User: What is the target, and where does the binder sit on it?

Model: It is an HTH MarR-type domain-containing protein from Pusillimonas. The binder's second and third helices lie across target helices and neighbouring loops and strands. Every structure and change in binding discussed here is a computational prediction, unconfirmed by measurement.

User: Here is the target: MKLDSIFDIYGSPGYLLRRGGQFVTSIFEGLATDAKVTTGQMTVLLAIYFEPGLQQLELASRLNWDEATMGGMIKRLESSGYIERRSSTRSSRGRQIYLTEEGLHLYKKIRPKILQTQRKLLKNLSTEEASTLLFLLSKLLNIETPHFTPETSKAKKSNGK

The starting minibinder, of 93 residues, is: SEEERLEEDLEEARREFREGKITADELVERYEDAADRMSELAAERLKEIEEAALRFPPPEPARAELIEEVRREYRARLMSILWEAYRLMAEAE

This is the structural model for those sequences.
């Protein structure tokens, strides 16, 4: 048997990405054992926190979820009192979605666990390695840098061009 | 101008941290409080735009463009605040 003539599954980017996703989920679940929200619910609350007023279809598109899955999630979050939907007289596509005060409170309670998850995920990397990983993952996933760089252009001082 | 006050609060928090007057955890909390307020301001602004559109409806493309611009602006500021908080927490370790 040739050394490395068989494809090295542990060096495969696809395998590593899948295992990385399993790793971060496992870390978060270990920290949030008594949480009253699933990882999926947290993901949607986070999306609404960053982009208030999205409609259900816009949320599904942002998270790359199918519409049925998003619809069920929105119904559960609304029923739990974490989000509210506001009517729009000009839109037949649905209501705009906002966090309630309870939804914001829930997000704030879980946010330390989200942050601790990221720290544990990256603990074996230097600050420079972590920054490089984030940059490369963004390119690989085709996440547009302009969506996440307006802060550098808007907050740029003469010293920080 | 409320956004400017949030920036001033963060500048003060960083100075207090460098002077040893607050811990790294307290600095991160200041950043998170600013982010939470910024998210609330975004929601308030978007609700105001929608309510104004009910009374004086603009053409659909203009309303959609304004909403997207506002959402994009606030999201960028939120991301900047929270990314800085994460970097500060990582450096304190």

What happens if binder arginines 71 and 87 both change to lysine?

Model: Arg71 lies against target Glu51 and Leu54 and hydrogen-bonds to the backbone of target Pro52 and Gly53; Arg87 grazes target Ser131. Predicted binding is greatly reduced, with no reliable pose. Lysine keeps the charge but may not replace arginine's branched hydrogen-bonding group at position 71, though either substitution could be responsible.

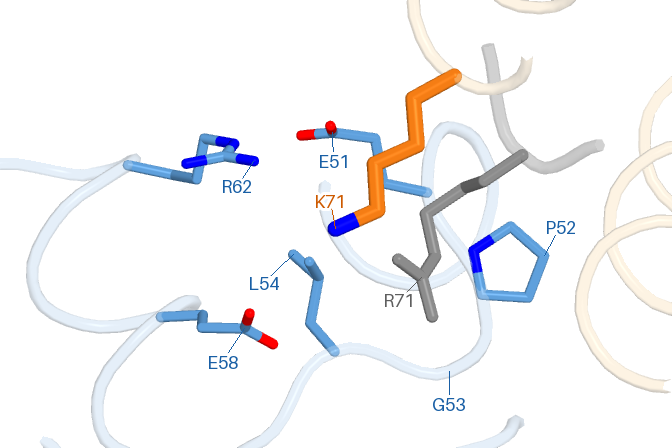
Arginine 71 to lysine near target Glu51, Pro52 and Gly53, with the old side chain gray, the new one orange and target residues blue. These views use one predicted model apiece and draw its polar contacts as dashes; only those that persist from model to model count as bonds in the text.

User: What about glutamate 50 to glutamine, arginine 75 to methionine and glutamate 93 to aspartate?

Model: Glu50 brushes target Gln96, while Arg75 and Glu93 form salt bridges with target Glu51 and Arg119, respectively. This design ranks far lower, and its placement is uncertain. Removing one bridging charge and shortening another may both matter.

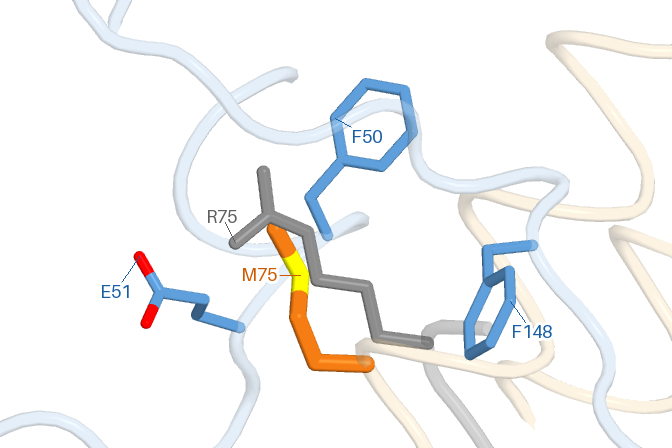
Arginine 75 to methionine near target Phe50 and Glu51.

User: And serine 39 to isoleucine, lysine 47 to valine and tyrosine 86 to aspartate?

Model: Ser39 hydrogen-bonds to the backbone of target Tyr49, Lys47 pairs with target Glu84, and Tyr86 skims target Gln118 and Leu122. The combination is predicted to be severely damaging. No dependable complex emerges, perhaps because isoleucine and valine cannot supply those polar interactions.

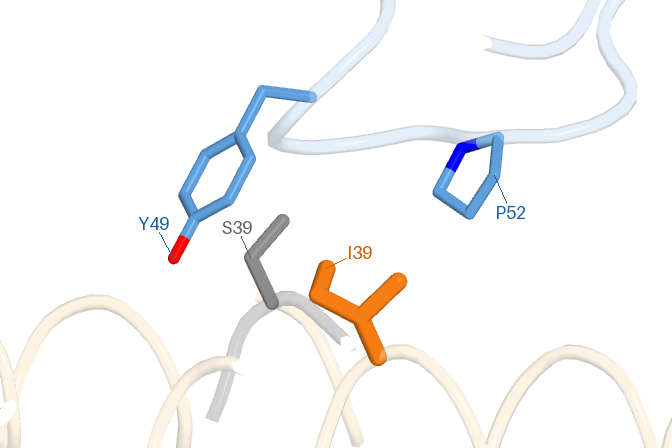
Serine 39 to isoleucine near target Tyr49 and Pro52.

User: How about glutamate 68 to asparagine with methionine 89 to alanine?

Model: Glu68 forms a salt bridge with target Arg62, and Met89 rests on target Leu115 and Arg119. The pair is expected to enhance affinity and becomes the current lead. Asn68 has no stable contact, Ala89 only grazes Arg119, and binder Arg75 loses both its salt bridge and its proximity to the like-charged Arg62. Relieved repulsion might help, but the contacts do not clearly explain the gain.

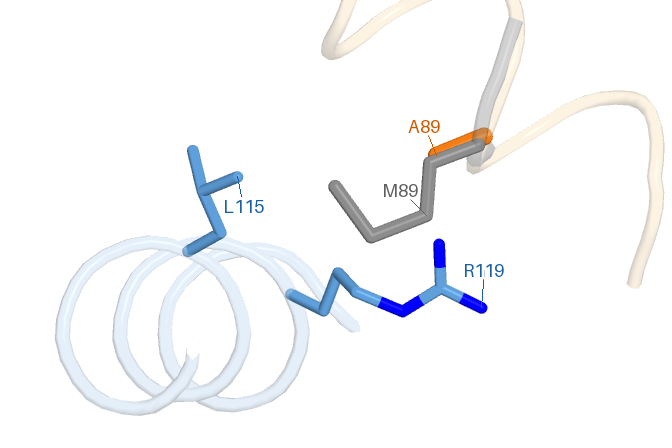
Methionine 89 to alanine near target Leu115 and Arg119.

User: What do glutamate 7 to threonine and leucine 78 to phenylalanine do?

Model: Glu7 has no lasting target contact; Leu78 sits against target Tyr49 and Phe50. Predicted affinity is lower than the current lead's. Phe78 meets the same rings, but the binder adopts a different pose, suggesting that the bulkier side chain fits less comfortably.

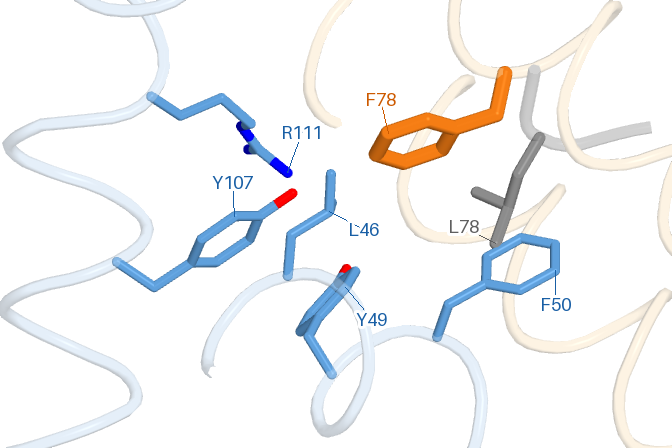
Leucine 78 to phenylalanine near target Tyr49 and Phe50.

User: What about glutamate 4 to methionine, aspartate 36 to glutamate and tryptophan 83 to serine?

Model: Glu4 makes no regular contact. Asp36 hydrogen-bonds to target Tyr49 and pairs with target Arg111, while Trp83 covers target Ala130, Ser131, Leu134 and Phe148. Predicted binding is sharply reduced, leaving no trustworthy pose. A longer acid may misalign the polar contacts, and serine cannot cover tryptophan's largely nonpolar patch.

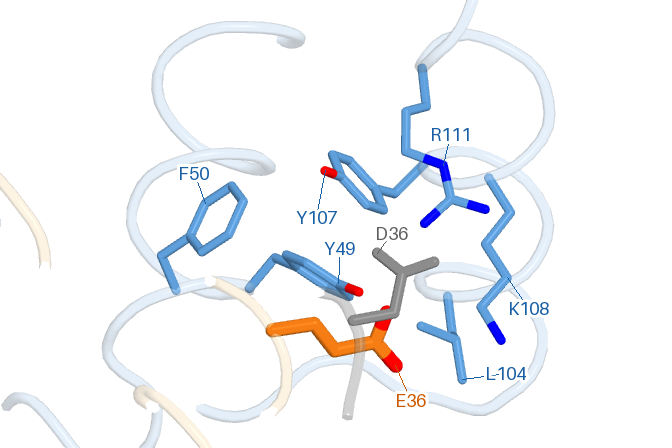
Aspartate 36 to glutamate near target Tyr49, Lys108 and Arg111.

User: And serine 39 to methionine, glutamate 50 to asparagine and proline 57 to arginine?

Model: Ser39 bonds to the target's Tyr49 backbone, Glu50 now hydrogen-bonds to target Gln96, and Pro57 brushes target Arg90. The design ranks far below the current lead and has no well-defined pose. Losing the serine hydroxyl is one possible cause, alongside shortening residue 50 and freeing the loop of its proline.

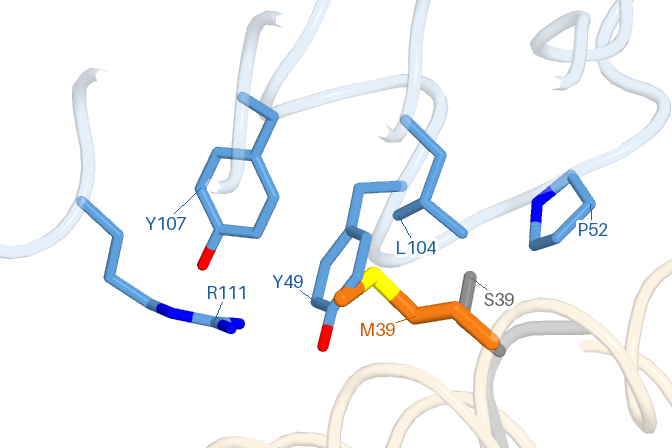
Serine 39 to methionine near target Tyr49 and Pro52, with the variant overlaid on the earlier design's pose.

User: How do phenylalanine 17 to tyrosine, leucine 54 to aspartate and glutamate 60 to aspartate fare?

Model: Phe17 has no stable contact, Leu54 leans on target Thr89, and Glu60 pairs with target Arg93. Predicted binding is improved, making this the current lead. Asp54 forms a salt bridge with target Arg86, which now lies against binder Glu50 instead of the like-charged Lys47. Tyr17 and Asp60 make no steady contacts. Better charge matching plausibly helps, though no substitution is isolated.

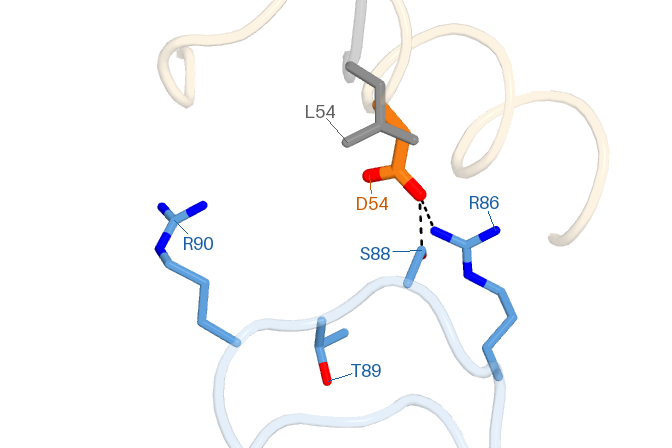
Leucine 54 to aspartate near target Arg86 and Thr89.

User: What of alanine 43 to isoleucine, arginine 63 to leucine and glutamate 84 to asparagine?

Model: Ala43 rests on target Pro52 and Tyr98, Arg63 lacks a stable partner, and Glu84 skims target Thr149. Predicted binding is essentially unchanged, so the current lead stays. Ile43 keeps alanine's partners, while Leu63 and Asn84 have none. The pose shifts: backbone hydrogen bonds linking binder Asp36 and Ser39 to target Tyr49 disappear, perhaps offset by binder Arg75 meeting target Phe50 and binder Ala90 meeting target Arg119.

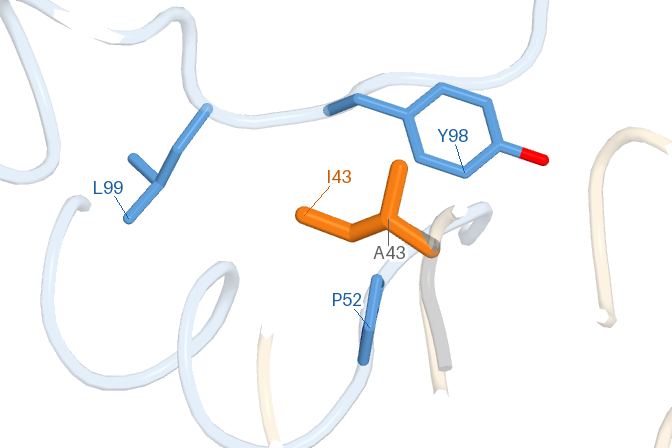
Alanine 43 to isoleucine near target Pro52 and Tyr98.

User: And proline 58 to methionine, isoleucine 67 to leucine and arginine 87 to isoleucine?

Model: Only Arg87 has a steady contact, with target Thr127. This design ranks higher and takes over as the current lead. Ile87 keeps that contact, possibly suiting threonine's methyl group, while Met58 and Leu67 make none. Binder Glu51 replaces Asp54 in the salt bridge with target Arg86, and binder Arg75 settles against target Phe50. Any of the substitutions could contribute.

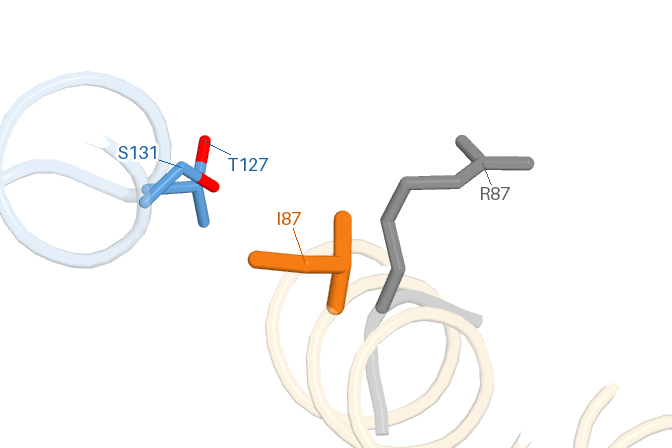
Arginine 87 to isoleucine near target Thr127 and Ser131.

User: What about serine 39 to valine, alanine 42 to tryptophan and aspartate 54 to glutamate?

Model: Ser39 bonds to target Tyr49, Ala42 sits on target Pro52, and Asp54 grazes target Ser88 and Thr89. These substitutions are expected to reduce affinity greatly. Val39 touches target Tyr49 and Phe50 without the hydrogen bond, Trp42 stays on Pro52, and Glu54 reaches target Arg90. The binder shifts and its Glu32 loses target Arg111, suggesting that added bulk displaces the second helix.

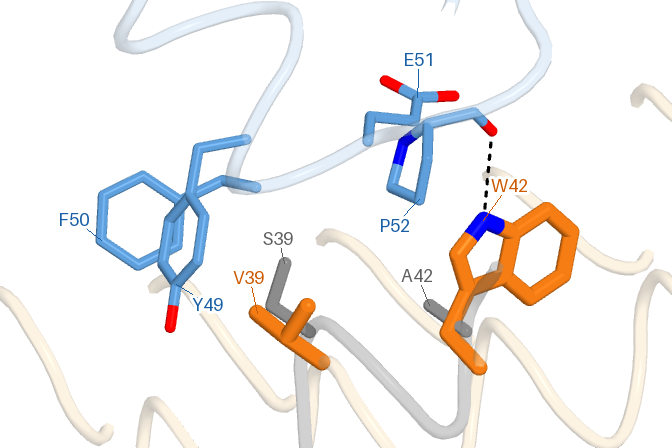
Serine 39 to valine and alanine 42 to tryptophan near target Tyr49, Phe50 and Pro52.

User: Suppose we combine alanine 43 to isoleucine, aspartate 54 to glutamate and tyrosine 86 to asparagine?

Model: Ala43 meets target Pro52 and Tyr98, Asp54 skims the target's Thr89 loop, and Tyr86 now lies on target Gln118, Arg119 and Leu122. Predicted affinity is much lower. Ile43 keeps its partners and Glu54 only grazes Thr89, while Asn86 touches target Leu115 and Gln118 but leaves Arg119 and Leu122. Backbone bonds with target Tyr49 vanish, as in the tolerated Ile43 design, so the missing aromatic ring is a likelier culprit, though Glu54 is not excluded.

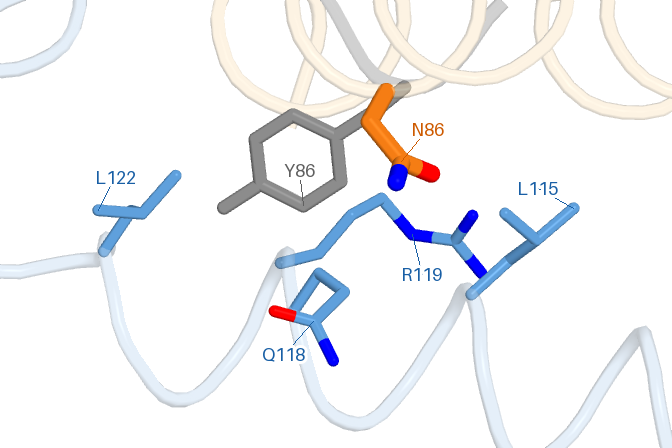
Tyrosine 86 to asparagine near target Gln118, Arg119 and Leu122.

User: And serine 39 to methionine, glutamate 40 to alanine and glutamate 93 to aspartate?

Model: Ser39 bonds to target Tyr49, Glu40 rests on target Leu104, and Glu93 pairs with target Arg119. The set is predicted to be highly damaging. Asp93 retains the salt bridge, but Ala40 loses its contact, and Met39 lies on target Tyr49 and Pro52 without hydrogen bonding. Binder Lys47 also loses target Glu84, so the second helix probably sits less snugly.

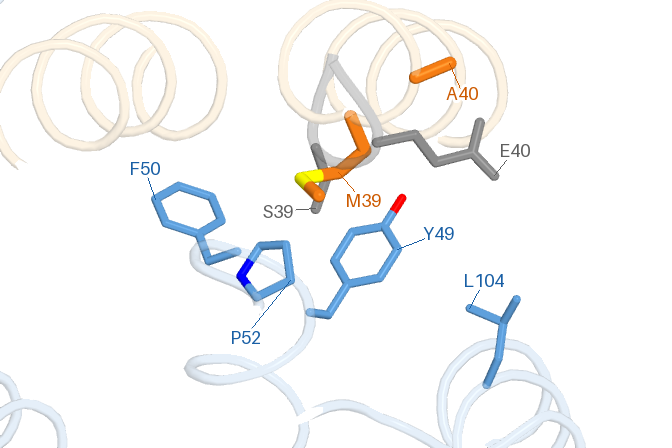
Serine 39 to methionine and glutamate 40 to alanine near target Tyr49, Pro52 and Leu104.

User: What happens with arginine 18 to asparagine and serine 39 to valine?

Model: Arg18 has no regular target contact, whereas Ser39 both touches and hydrogen-bonds to target Tyr49. Predicted binding is strongly reduced. Asn18 gains no partner, Val39 moves onto target Phe50, and the shifted binder loses the backbone bonds from its Ala35 and Asp36 to Tyr49. This points to position 39, where every larger, nonpolar replacement accompanies a steep predicted loss.

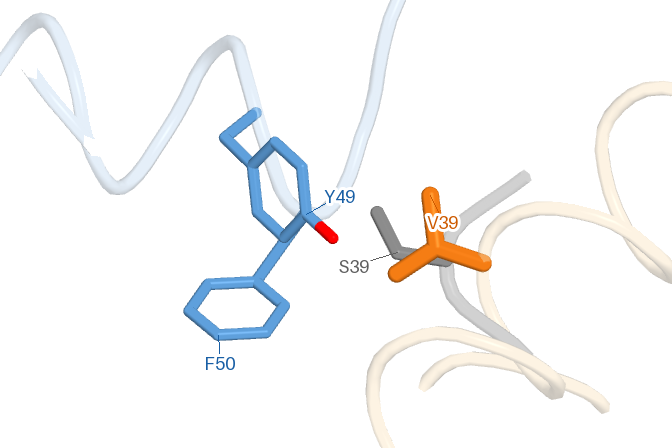
Serine 39 to valine near target Tyr49 and Phe50.

User: How about glutamate 32 to tryptophan, alanine 35 to histidine and arginine 71 to leucine?

Model: Glu32 pairs with target Arg111, Ala35's backbone bonds to target Tyr49, and Arg71 bonds to the backbone of target Pro52 and Gly53. The design ranks far lower, without a credible pose. Tryptophan removes a charge, histidine may crowd Tyr49, and leucine cannot make arginine's hydrogen bonds; their shares cannot be separated.

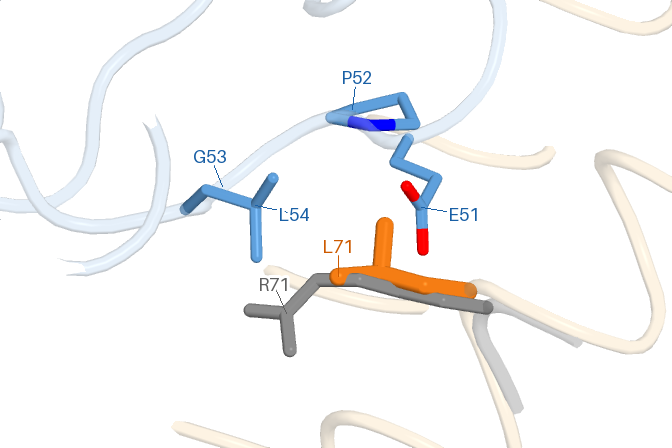
Arginine 71 to leucine near target Pro52 and Gly53, with the variant overlaid on the earlier design's pose.

User: And alanine 42 to tryptophan with arginine 63 to leucine?

Model: Ala42 rests on target Pro52, and Arg63 brushes target Ser88. Predicted affinity is far lower. Trp42 has no steady contact, Leu63 meets target Arg90, and binder Ala35, Asp36 and Ser39 lose backbone hydrogen bonds with target Tyr49 despite new contacts around Arg90. Since Leu63 appears in a tolerated design, tryptophan's bulk is the likelier cause.

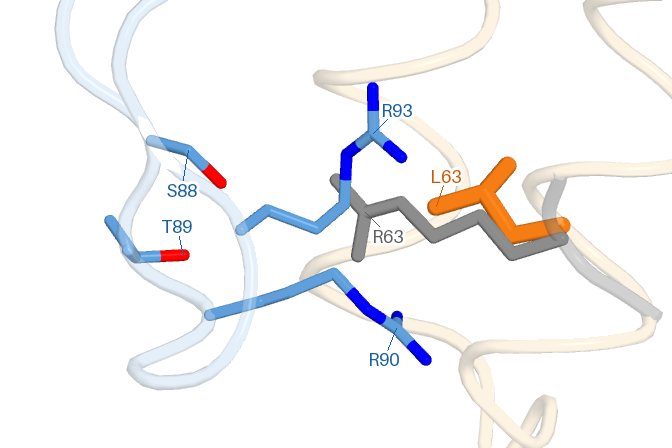
Arginine 63 to leucine near target Ser88 and Arg90.

User: Which design is best overall?

Model: The current lead, which ranks far above the start and has a confidently predicted interface. It carries Tyr17, Asp54, Met58, Asp60, Leu67, Asn68, Ile87 and Ala89.

Its sequence is: SEEERLEEDLEEARREYREGKITADELVERYEDAADRMSELAAERLKEIEEAADRFPMPDPARAELLNEVRREYRARLMSILWEAYILAAEAE

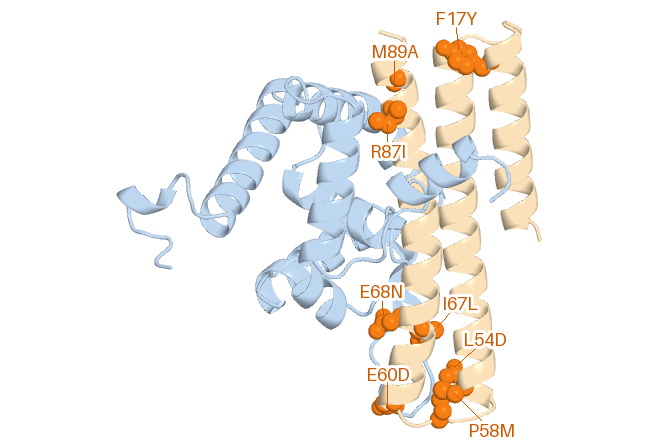
The whole final complex, with the target pale blue, the binder pale orange and side chains differing from the start as orange spheres.

User: So what does this target want from a binder?

Model: The predictions favor a close fit around target Tyr49 to Gly53, though grouped substitutions leave individual roles inferred. On the binder, that means small, polar Ser39, small residues at 35 and 42, Asp36 bonding to Tyr49, Leu78 against the aromatic rings, and Arg71 bonding to the loop backbone. Position 43 can accommodate isoleucine.

Around this centre, they favor complementary charges: binder Glu32 and Asp36 with target Arg111, binder Lys47 with target Glu84, binder Glu51 with target Arg86, binder Arg75 with target Glu51, and binder Glu93 with target Arg119. Binder Trp83 and Tyr86 supply broad aromatic surfaces near target Leu134 and Leu122, with Ile87 against target Thr127.

They disfavor larger nonpolar residues at binder position 39, tryptophan at 42, phenylalanine at 78, replacing Arg71, and small polar residues at 83 or 86.